The target is a pentapeptide repeat-containing protein from a Gammaproteobacteria bacterium.

Target sequence: MIVIYDKKGFNPLLTLEGDTLSGRDLRGAQLQEANLVQVDLSKADLSGADLSHADLRLANLRGARLDGCNLSHADLGGADLSQASLLQARLGGANLSDAQYEATALSAAILQQESTIALDALQKNPDGGKP

Starting antibody Fv (heavy chain H:, light chain L:, each numbered sequentially; target residues carry no prefix): VH: DVQLQESGPSLVKPSQTLSLTCSVTGDSITSNSWSWIRKFPGNRLEYMGYVSMFGKPFYNPSLKSRISITRDTSKNQYYLDLNSVTTEDTATYYCANGYGEYWGQGTLVTVSA VL: DIVLTQSPATLSVTPGNSVSLSCRASQSVNDYLHWYQQKSHESPRLLIKYATELVSGIPSRFSGSGSGTDFTLSINSVETEDFGMYFCQQLYGTPYTFGGGTKLEIK

The two are predicted to dock like this:
């Protein structure tokens, strides 16, 4: 049984059977403000999910599918987004410091209000973040 | 075992709305995501969209605002509505779960004046 | 949209021989590729998920290989029940897309 709480720890946002979120179908999940620090979300399908303001620091998102998801103001610091799909994902205000990702995946995302994180990533290393 | 069954009209006139129902047995509609796929004459398959286990739809952009996929958890059914149909919408329509583990038998819908 | 190109379009084979069917993606889809069989008047049947995982209940003469852009469905010692259409589908990026199919027919 997995329960995902919000960042304050008071509100359960999602309860699922099993002991991992890796490879799970989470399309359209409502995970605003979720606490997902260091969670294994590898190969999870989060397409269309609302992850706005979520804490995703150090999360494993390798090969995750995030098409059309809302990551506005999410904290992805140190997260591993290698091989993730981000087509039309919203990243306005998101923190990508020390995150791993491919530049082509990031370029497919929607960067609202000229996100300085995305601009900084494109200027420093077109192959993505830290290896 | 999960079983899916399409139902609805086999003939729809141009400009009308094509409406199909998928009845699901052997699983709760809220425990999975549910898709509509169609096969055109000539064996071309098109993924139309889905409704997720959380009730969130996705629609293929090729169908723009013509498509709606909804569900009724009390009846354990989900639905396809395709507006403003033309003869190009003539196809066999399938319902399927998740990532294609189970499919309905398919229903041929002909769009003709 | 990610385009999947299947080849050959038609493959004629004598039962007992082995065959390979190709699916090529226009960009990497990692291992998010499924293979389906569809016989006349039937719905598609999932054979292989995630490029290489044989679905429970599918005969072991079917196998899948590849990753990224180049994928192969192999049928070792084709049986008469195997004739029909075969489709690949990518589930990496939305909208999900199908290949044009390969028809496997008796020689």
């Amino acid at each position: 049984m997995i329960v995902i709480y919000d960042k304050k720890g008071f509100n359960p946002l999602l309860t699922l059977e099993g002991d991992t979120l890796s490879g799970r179908d989470l399309r359209g999940a409502q995970l605003q403000e979720a606490n997902l620090v260091q969670v294994d979300l590898s190969k999870a399908d989060l397409s269309g999910a609302d992850l706005s303001h979520a804490d995703l620091r150090l999360a494993n998102l390798r090969g995750a599918r995030l098409d059309g998801c809302n990551l506005s103001h999410a904290d992805l610091g140190g997260a591993d987004l290698s091989q993730a799909s981000l087509l039309q994902a919203r990243l306005g205000g998101a923190n990508l410091s020390d995150a791993q990702y491919e530049a082509t995946a990031l370029s497919a995302a929607i960067l609202q209000q000229e996100s300085t994180i995305a601009l900084d990533a494109l200027q420093k290393n077109p192959d993505g973040g830290k290896p | 075992d999960v079983q899916l069954q399409e139902s609805g009209p086999s003939l729809v006139k141009p400009s009308q709305t094509l409406s199909l129902t998928c009845s699901v047995t052997g699983d709760s509609i809220t425990s999975n995501s549910w898709s509509w796929i169609r096969k055109f004459p000539g064996n071309r398959l098109e993924y139309m969209g889905y409704v997720s286990m959380f009730g969130k739809p996705f629609y293929n952009p090729s169908l723009k605002s013509r498509i709606s996929i909804t569900r009724d958890t009390s009846k354990n059914q989900y639905y396809l509505d395709l507006n403003s149909v033309t003869t190009e919408d003539t196809a066999t329509y399938y319902c399927a779960n998740g990532y294609g583990e189970y499919w309905g038998q398919g229903t041929l819908v002909t769009v003709s004046a | 949209d990610i385009v999947l190109t299947q080849s050959p379009a038609t493959l004629s084979v004598t039962p007992g021989n082995s065959v390979s069917l190709s699916c090529r993606a226009s960009q990497s889809v990692n291992d998010y590729l499924h293979w389906y069989q569809q016989k006349s008047h039937e719905s598609p049947r999932l054979l292989i998920k995630y490029a290489t995982e044989l679905v429970s209940g599918i005969p072991s003469r079917f196998s899948g290989s590849g990753s990224g852009t180049d994928f192969t469905l192999s049928i070792n010692s084709v049986e008469t029940e195997d004739f029909g259409m075969y489709f690949c589908q990518q589930l990496y990026g939305t909208p999900y897309t199908f290949g044009g199919g390969t028809k496997l027919e008796i020689k």

All structures and outcomes here come from computed predictions of the binding interface, not from measurements.

## Variant 1

With L:D31S, L:L91T and L:Y92R introduced, predicted affinity falls relative to the starting design. L:Ser31 loses the aspartate's salt bridge to Lys43. L:Tyr92 lay against Ser85 and hydrogen-bonded to the Ala84 backbone, whereas arginine only grazes that area. L:Thr91 keeps the main-chain bond to Arg65, so the other edits are likelier causes. The start remains the working design.

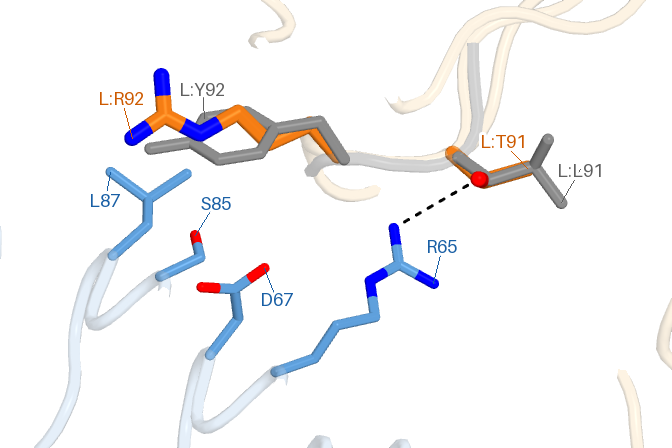
L:Y92R and L:L91T near Arg65, Asp67, Ser85 and Leu87, with the old binder overlaid on the new pose (old side chains gray, new orange, target blue). Throughout, dashed lines are the polar contacts of just the one model drawn; only those that persist from model to model count as bonds in the text.

## Variant 2

The expected effect of L:N30Y, L:Y92D and L:Y96H is much weaker binding. The complex cannot be modeled reliably, so only the old contacts offer clues. L:Asn30 and L:Tyr92 bonded to the backbone at Gln83 and Ala84, and L:Tyr96 to Arg27 and Asp45. Disturbing them together may remove too much support.

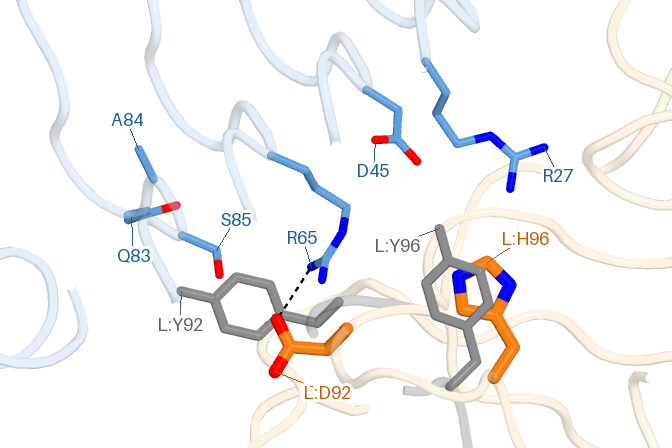
L:Y92D and L:Y96H with Arg27, Asp45, Ala84 and Ser85.

## Variant 3

For H:S33T, L:Y92F and L:Y96L, the prediction is an improvement on the working design. In CDR-H1, H:Thr33 keeps the bond to Asp25 and trades the one to Arg27 for packing, plausibly through its added methyl. In CDR-L3, L:Phe92 gives up a hydrogen bond but rests against Ala84 and Ser85, while L:Leu96 loses its hold on Arg27 and Asp45. Closer packing may outweigh the lost bonds. All three edits carry forward.

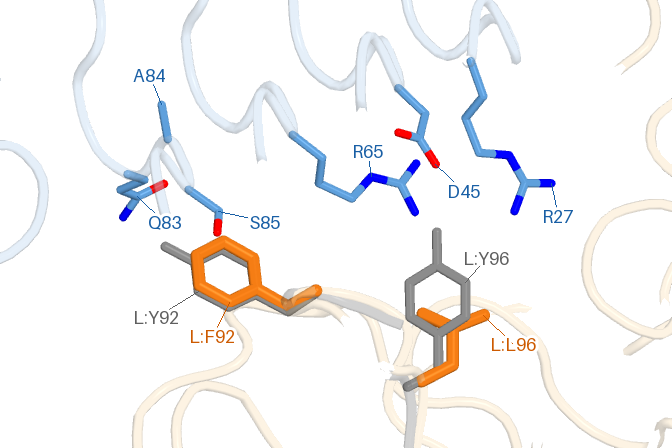
L:Y92F and L:Y96L with Arg27, Asp45, Ala84 and Ser85.

## Variant 4

The L:Y50F, L:L91G and L:G93L substitutions sharply reduce predicted affinity, leaving no dependable model of the complex. L:Tyr50 only brushed Arg65, and L:Gly93 sat lightly beside Asp67 and Ser85. Glycine at L:91 could loosen the backbone that bonds to Arg65, and leucine at L:93 could strain the loop.

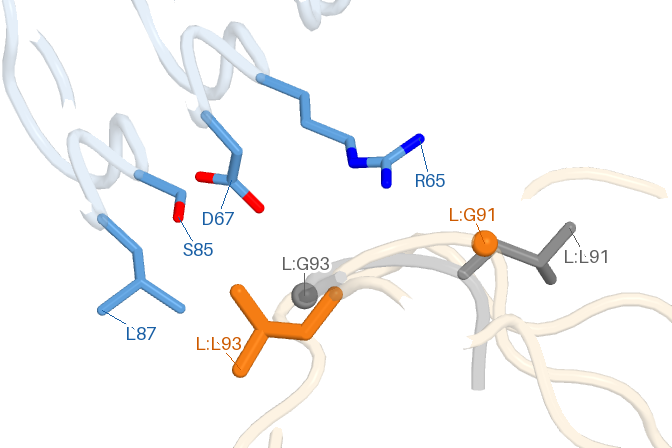
L:G93L and L:L91G near Arg65, Asp67, Ser85 and Leu87.

## Variant 5

The modeled complex suggests that H:Y99D, L:L91N and L:T94R loosen binding. In CDR-H3, H:Tyr99 covered Asp25, Arg27 and Asp45 and bonded to Asp45; aspartate is short, probably repelled by those acids, and makes no lasting contact. L:Arg94 gains a salt bridge to Asp45 and a bond to Ser47, but loses the side-chain bond to Asp67 and brings positive charge near Arg27. L:Asn91 preserves the backbone bond to Arg65.

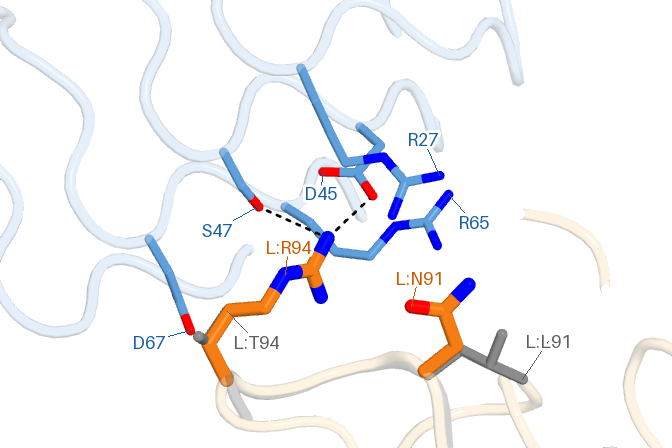
L:T94R and L:L91N with Arg27, Asp45, Ser47, Arg65 and Asp67.

## Variant 6

With H:Y50L, H:G98N and L:F92W introduced, computed affinity drops steeply and the binder's placement becomes uncertain. H:Tyr50 lay against Arg27, with H:Gly98 just within reach. Leucine removes an aromatic face suited to arginine, and asparagine may crowd the same spot. Tryptophan might also be too large for the Ala84 and Ser85 surface.

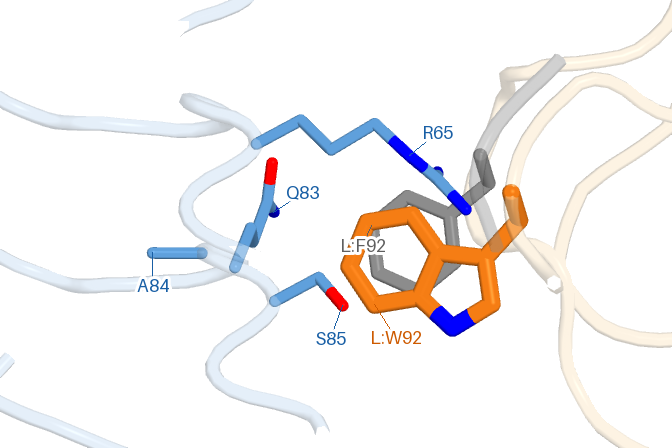
L:F92W near Arg65, Gln83, Ala84 and Ser85.

## Variant 7

The likely effect of H:T33P, H:S52N and L:Y50N is far weaker predicted binding, with no trustworthy pose. Proline lacks the hydroxyl that H:Thr33 offers Asp25, and asparagine may not fit where H:Ser52 bonds to the Arg27 backbone. The light-chain edit also removes a ring near Arg65.

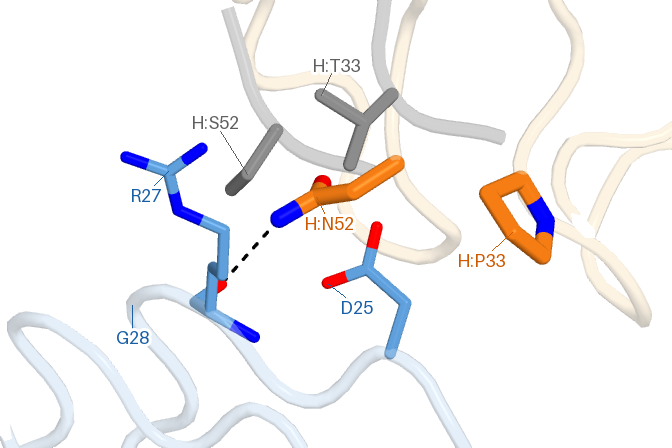
H:S52N and H:T33P with Asp25, Arg27 and Gly28.

## Variant 8

For H:T33Y and L:Y50Q, the prediction is a large regression from the working design. No pose is reliable, but tyrosine may be too bulky for the space threonine occupies beside Asp25 and Arg27. L:Tyr50 cannot be cleared of blame, since it could support neighboring loops despite its faint target contact.

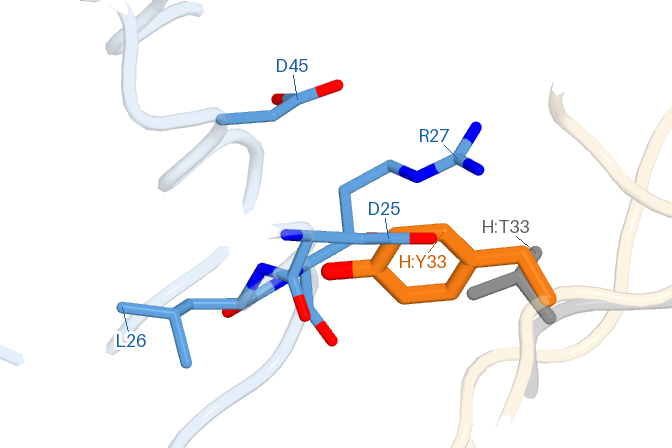
H:T33Y overlaid on the earlier design's pose, with Asp25, Leu26, Arg27 and Asp45.

## Variant 9

The H:F54E, L:Y32V and L:T94F substitutions greatly reduce modeled affinity and leave the docking unresolved. H:Phe54 covered Leu14, Leu26, Gly28 and Ala29, a nonpolar patch ill suited to glutamate. Valine cannot reproduce the bonds from L:Tyr32 to the Lys43 and Gly63 backbone, and phenylalanine lacks the hydroxyl L:Thr94 gave Asp67. Any of these could matter.

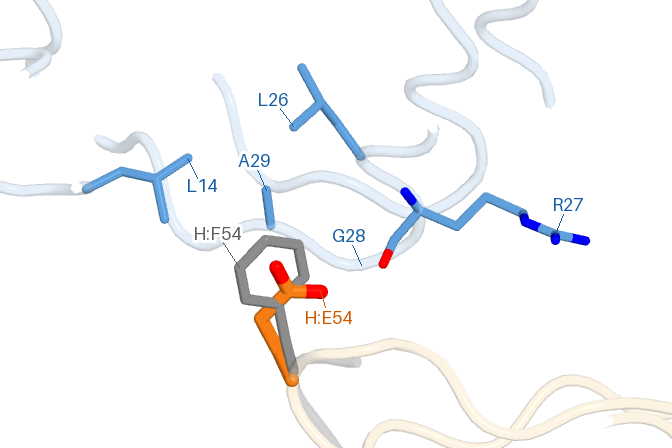
H:F54E overlaid on the earlier design's pose, with Leu14, Leu26, Gly28 and Ala29.

## Variant 10

The modeled complex suggests that H:K56V and L:L96Y tighten binding. In CDR-H2, H:Val56 stays against Gly28 with a shorter, less flexible side chain, although lysine's bond to the Gly48 backbone goes. The restored L:Tyr96 bonds to Arg27 again, hinting that variant 3 improved despite its leucine. Neither edit is tested alone, and both enter the working design.

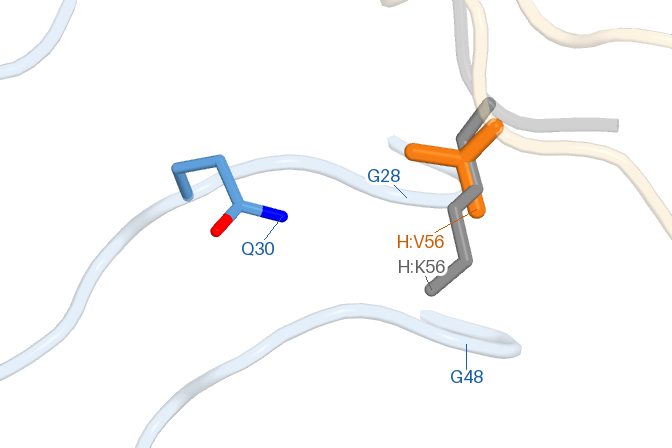
H:K56V with Gly28, Gln30 and Gly48.

## Variant 11

With H:T33Q, H:Y50E and L:Y50W introduced, predicted affinity falls heavily and no credible complex emerges. Both heavy-chain positions bordered Arg27. Glutamate offers it a complementary charge but sacrifices the ring, while glutamine may overshoot threonine's short reach to Asp25. Tryptophan adds bulk near Arg65.

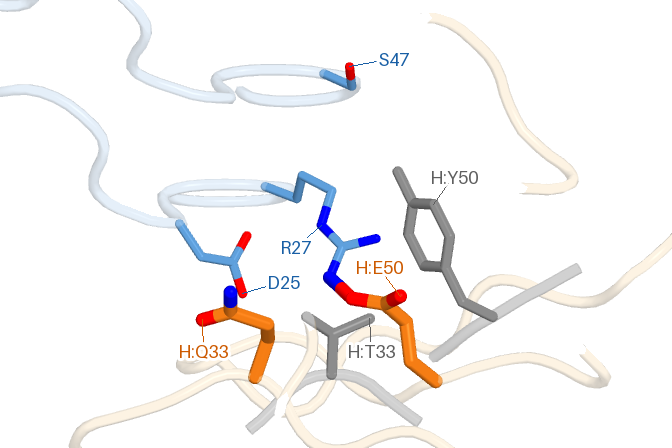
H:T33Q and H:Y50E with Asp25, Arg27 and Ser47.

## Variant 12

The expected effect of H:S52G, H:Y99F and L:G93K is much weaker binding, with the pose in doubt. The heavy-chain edits remove hydroxyls that bonded to the Arg27 backbone and to Asp45, respectively. Retaining a ring at H:99 does not rescue this combination, though lysine beside Asp67 and Ser85 may be disruptive too.

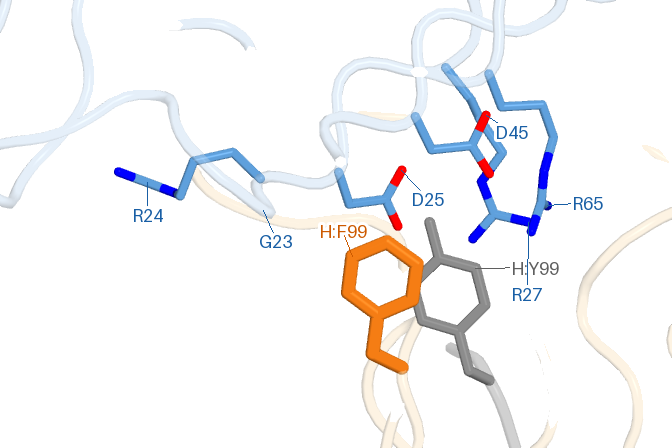
H:Y99F with Asp25, Arg27, Asp45 and Arg65.

## Variant 13

For H:Y99H, L:Y32Q and L:L91E, the prediction is a regression from the working design. H:His99 only skims Asp25, where tyrosine reached across to Arg65. In CDR-L1, L:Gln32 bonds to Arg65 but abandons Lys43 and Gly63. L:Glu91 retains the backbone bond to Arg65 without forming a salt bridge. New contacts from L:Phe92 to Arg65 and L:Tyr96 to Asp45 apparently cannot make up for the lost rings.

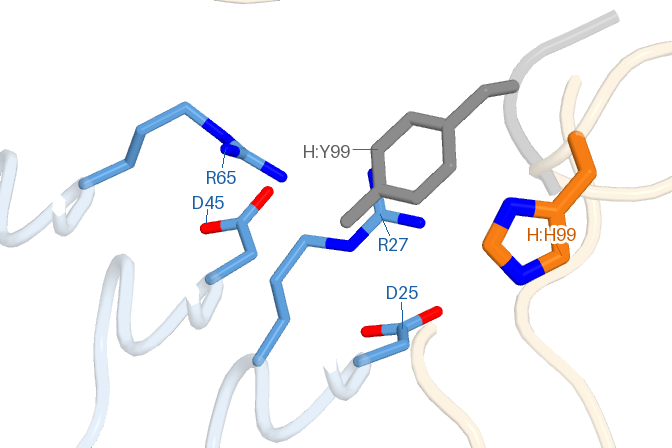
H:Y99H with Asp25, Arg27, Asp45 and Arg65.

## Variant 14

The H:M53K, L:G93S and L:T94H substitutions enhance predicted affinity. H:Lys53 bonds to the Asp25 backbone, which methionine hardly reached. L:Ser93 turns a marginal contact into a hydrogen bond with Asp67, and L:His94 preserves threonine's packing and its main-chain and side-chain bonds there. Adding polar contacts while keeping existing ones probably explains the gain. All three edits carry forward.

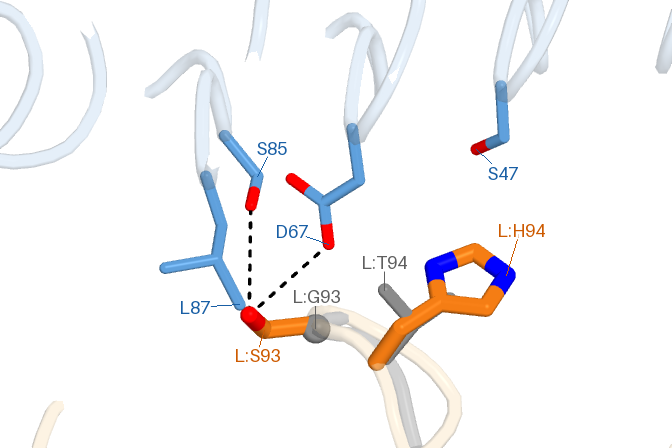
L:T94H and L:G93S with Ser47, Asp67, Ser85 and Leu87.

## Variant 15

The modeled complex suggests that H:T33S, H:K53F and L:Y32F loosen binding. H:Ser33 bonds to Asp25 and Arg27 but loses threonine's packing, and H:Phe53 forfeits the Asp25 bond with nothing in return. L:Phe32 still lies against Lys43 and Arg65 but cannot bond to the Lys43 and Gly63 backbone, suggesting that tyrosine supplies more than a ring.

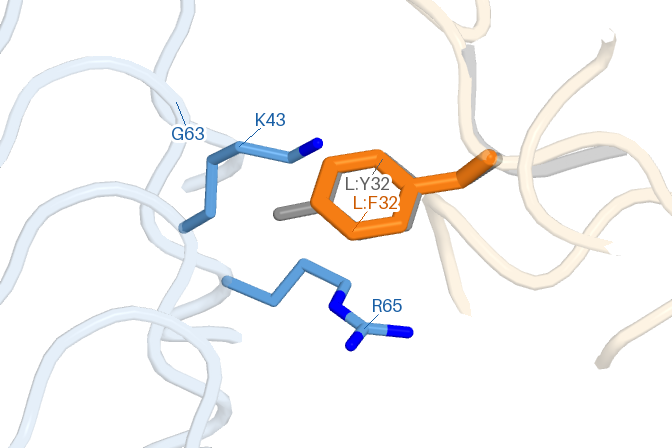
L:Y32F with Lys43, Gly63 and Arg65.

## Variant 16

With H:S52E and H:F54W introduced, computed affinity falls sharply and the binder shifts position. H:Glu52 loses serine's contacts with Arg27, and H:Trp54 leaves the nonpolar patch, merely brushing Thr15. H:Val56 also parts from Gly28, and H:Tyr99 no longer lies against Asp45 or Arg65. This stretch of CDR-H2 probably has too little room for one or both larger residues.

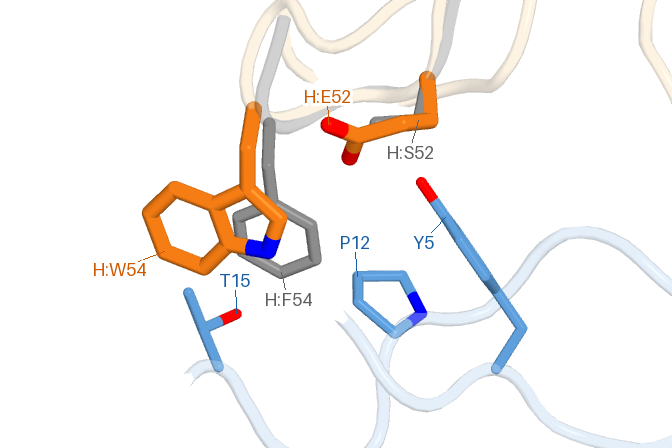
H:F54W and H:S52E near Tyr5, Pro12 and Thr15, with the old binder overlaid on the new pose.

## Variant 17

The likely effect of H:Y50W, L:S93H and L:H94Y is weaker predicted binding. H:Trp50 keeps Arg27 and reaches Ser47, while L:His93 turns from Asp67 to bond with Ser85 and touch Leu87. L:Tyr94 retains packing and the backbone bond at Asp67 but loses the side-chain bond, and L:Tyr96 releases Arg27. The added surface seems a poor exchange for those hydrogen bonds.

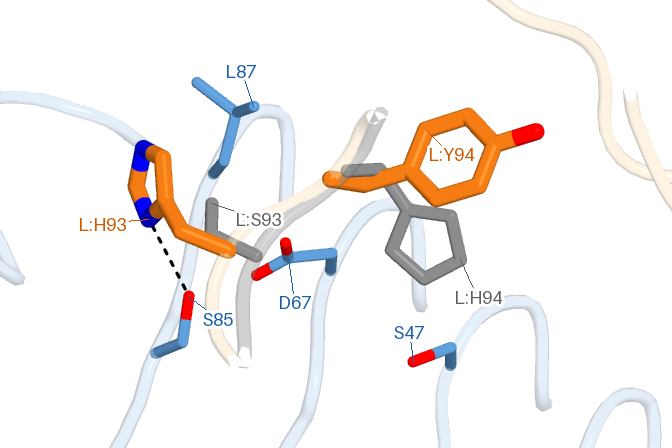
L:H94Y and L:S93H with Ser47, Asp67, Ser85 and Leu87.

## The resulting design

Variant 14 is the best overall, with a confidently modeled interface and much stronger predicted binding than the start. It carries H:S33T, H:M53K, H:K56V, L:Y92F, L:G93S and L:T94H.

Final sequence: VH: DVQLQESGPSLVKPSQTLSLTCSVTGDSITSNTWSWIRKFPGNRLEYMGYVSKFGVPFYNPSLKSRISITRDTSKNQYYLDLNSVTTEDTATYYCANGYGEYWGQGTLVTVSA VL: DIVLTQSPATLSVTPGNSVSLSCRASQSVNDYLHWYQQKSHESPRLLIKYATELVSGIPSRFSGSGSGTDFTLSINSVETEDFGMYFCQQLFSHPYTFGGGTKLEIK

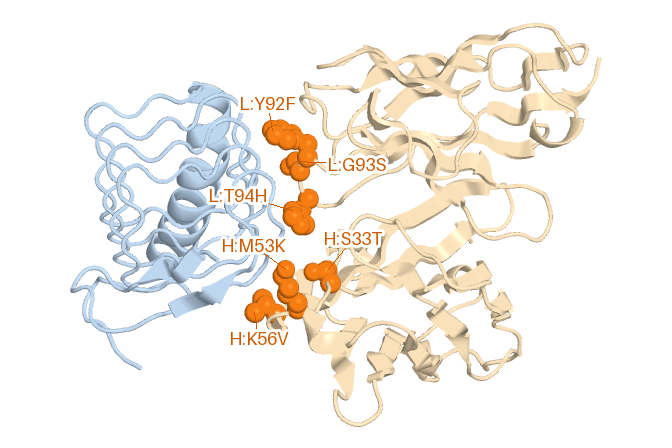
The whole final complex, target pale blue and binder pale orange, with side chains that differ from the start as orange spheres.

## What this target wants

Because the edits come in groups, preferences at single positions are inferences. Around the loop residues Asp25, Arg27 and Asp45, the predictions favor tyrosines at H:50, H:99 and L:96, small hydroxyl side chains at H:33 and H:52, and lysine at H:53. The nonpolar patch around Leu14 and Leu26 suits phenylalanine at H:54, with valine at H:56 beside Gly28.

On the light-chain side, they favor L:Asp31 opposite Lys43, L:Tyr32 for both ring and hydroxyl, and L:Phe92 over Ala84 and Ser85. Asp67 is best served by hydrogen-bond donors, serine at L:93 and histidine at L:94. L:91 holds Arg65 through its backbone, although no replacement for leucine appears in an improved variant.

The predictions argue against bulk at H:33 and H:52, acidic replacements for the interface aromatics, positive charge beside Arg27, and trading the Asp67 bonds for larger rings. L:Tyr50 is safest left alone, since every variant that changes it, always alongside other edits, is predicted to bind far more weakly.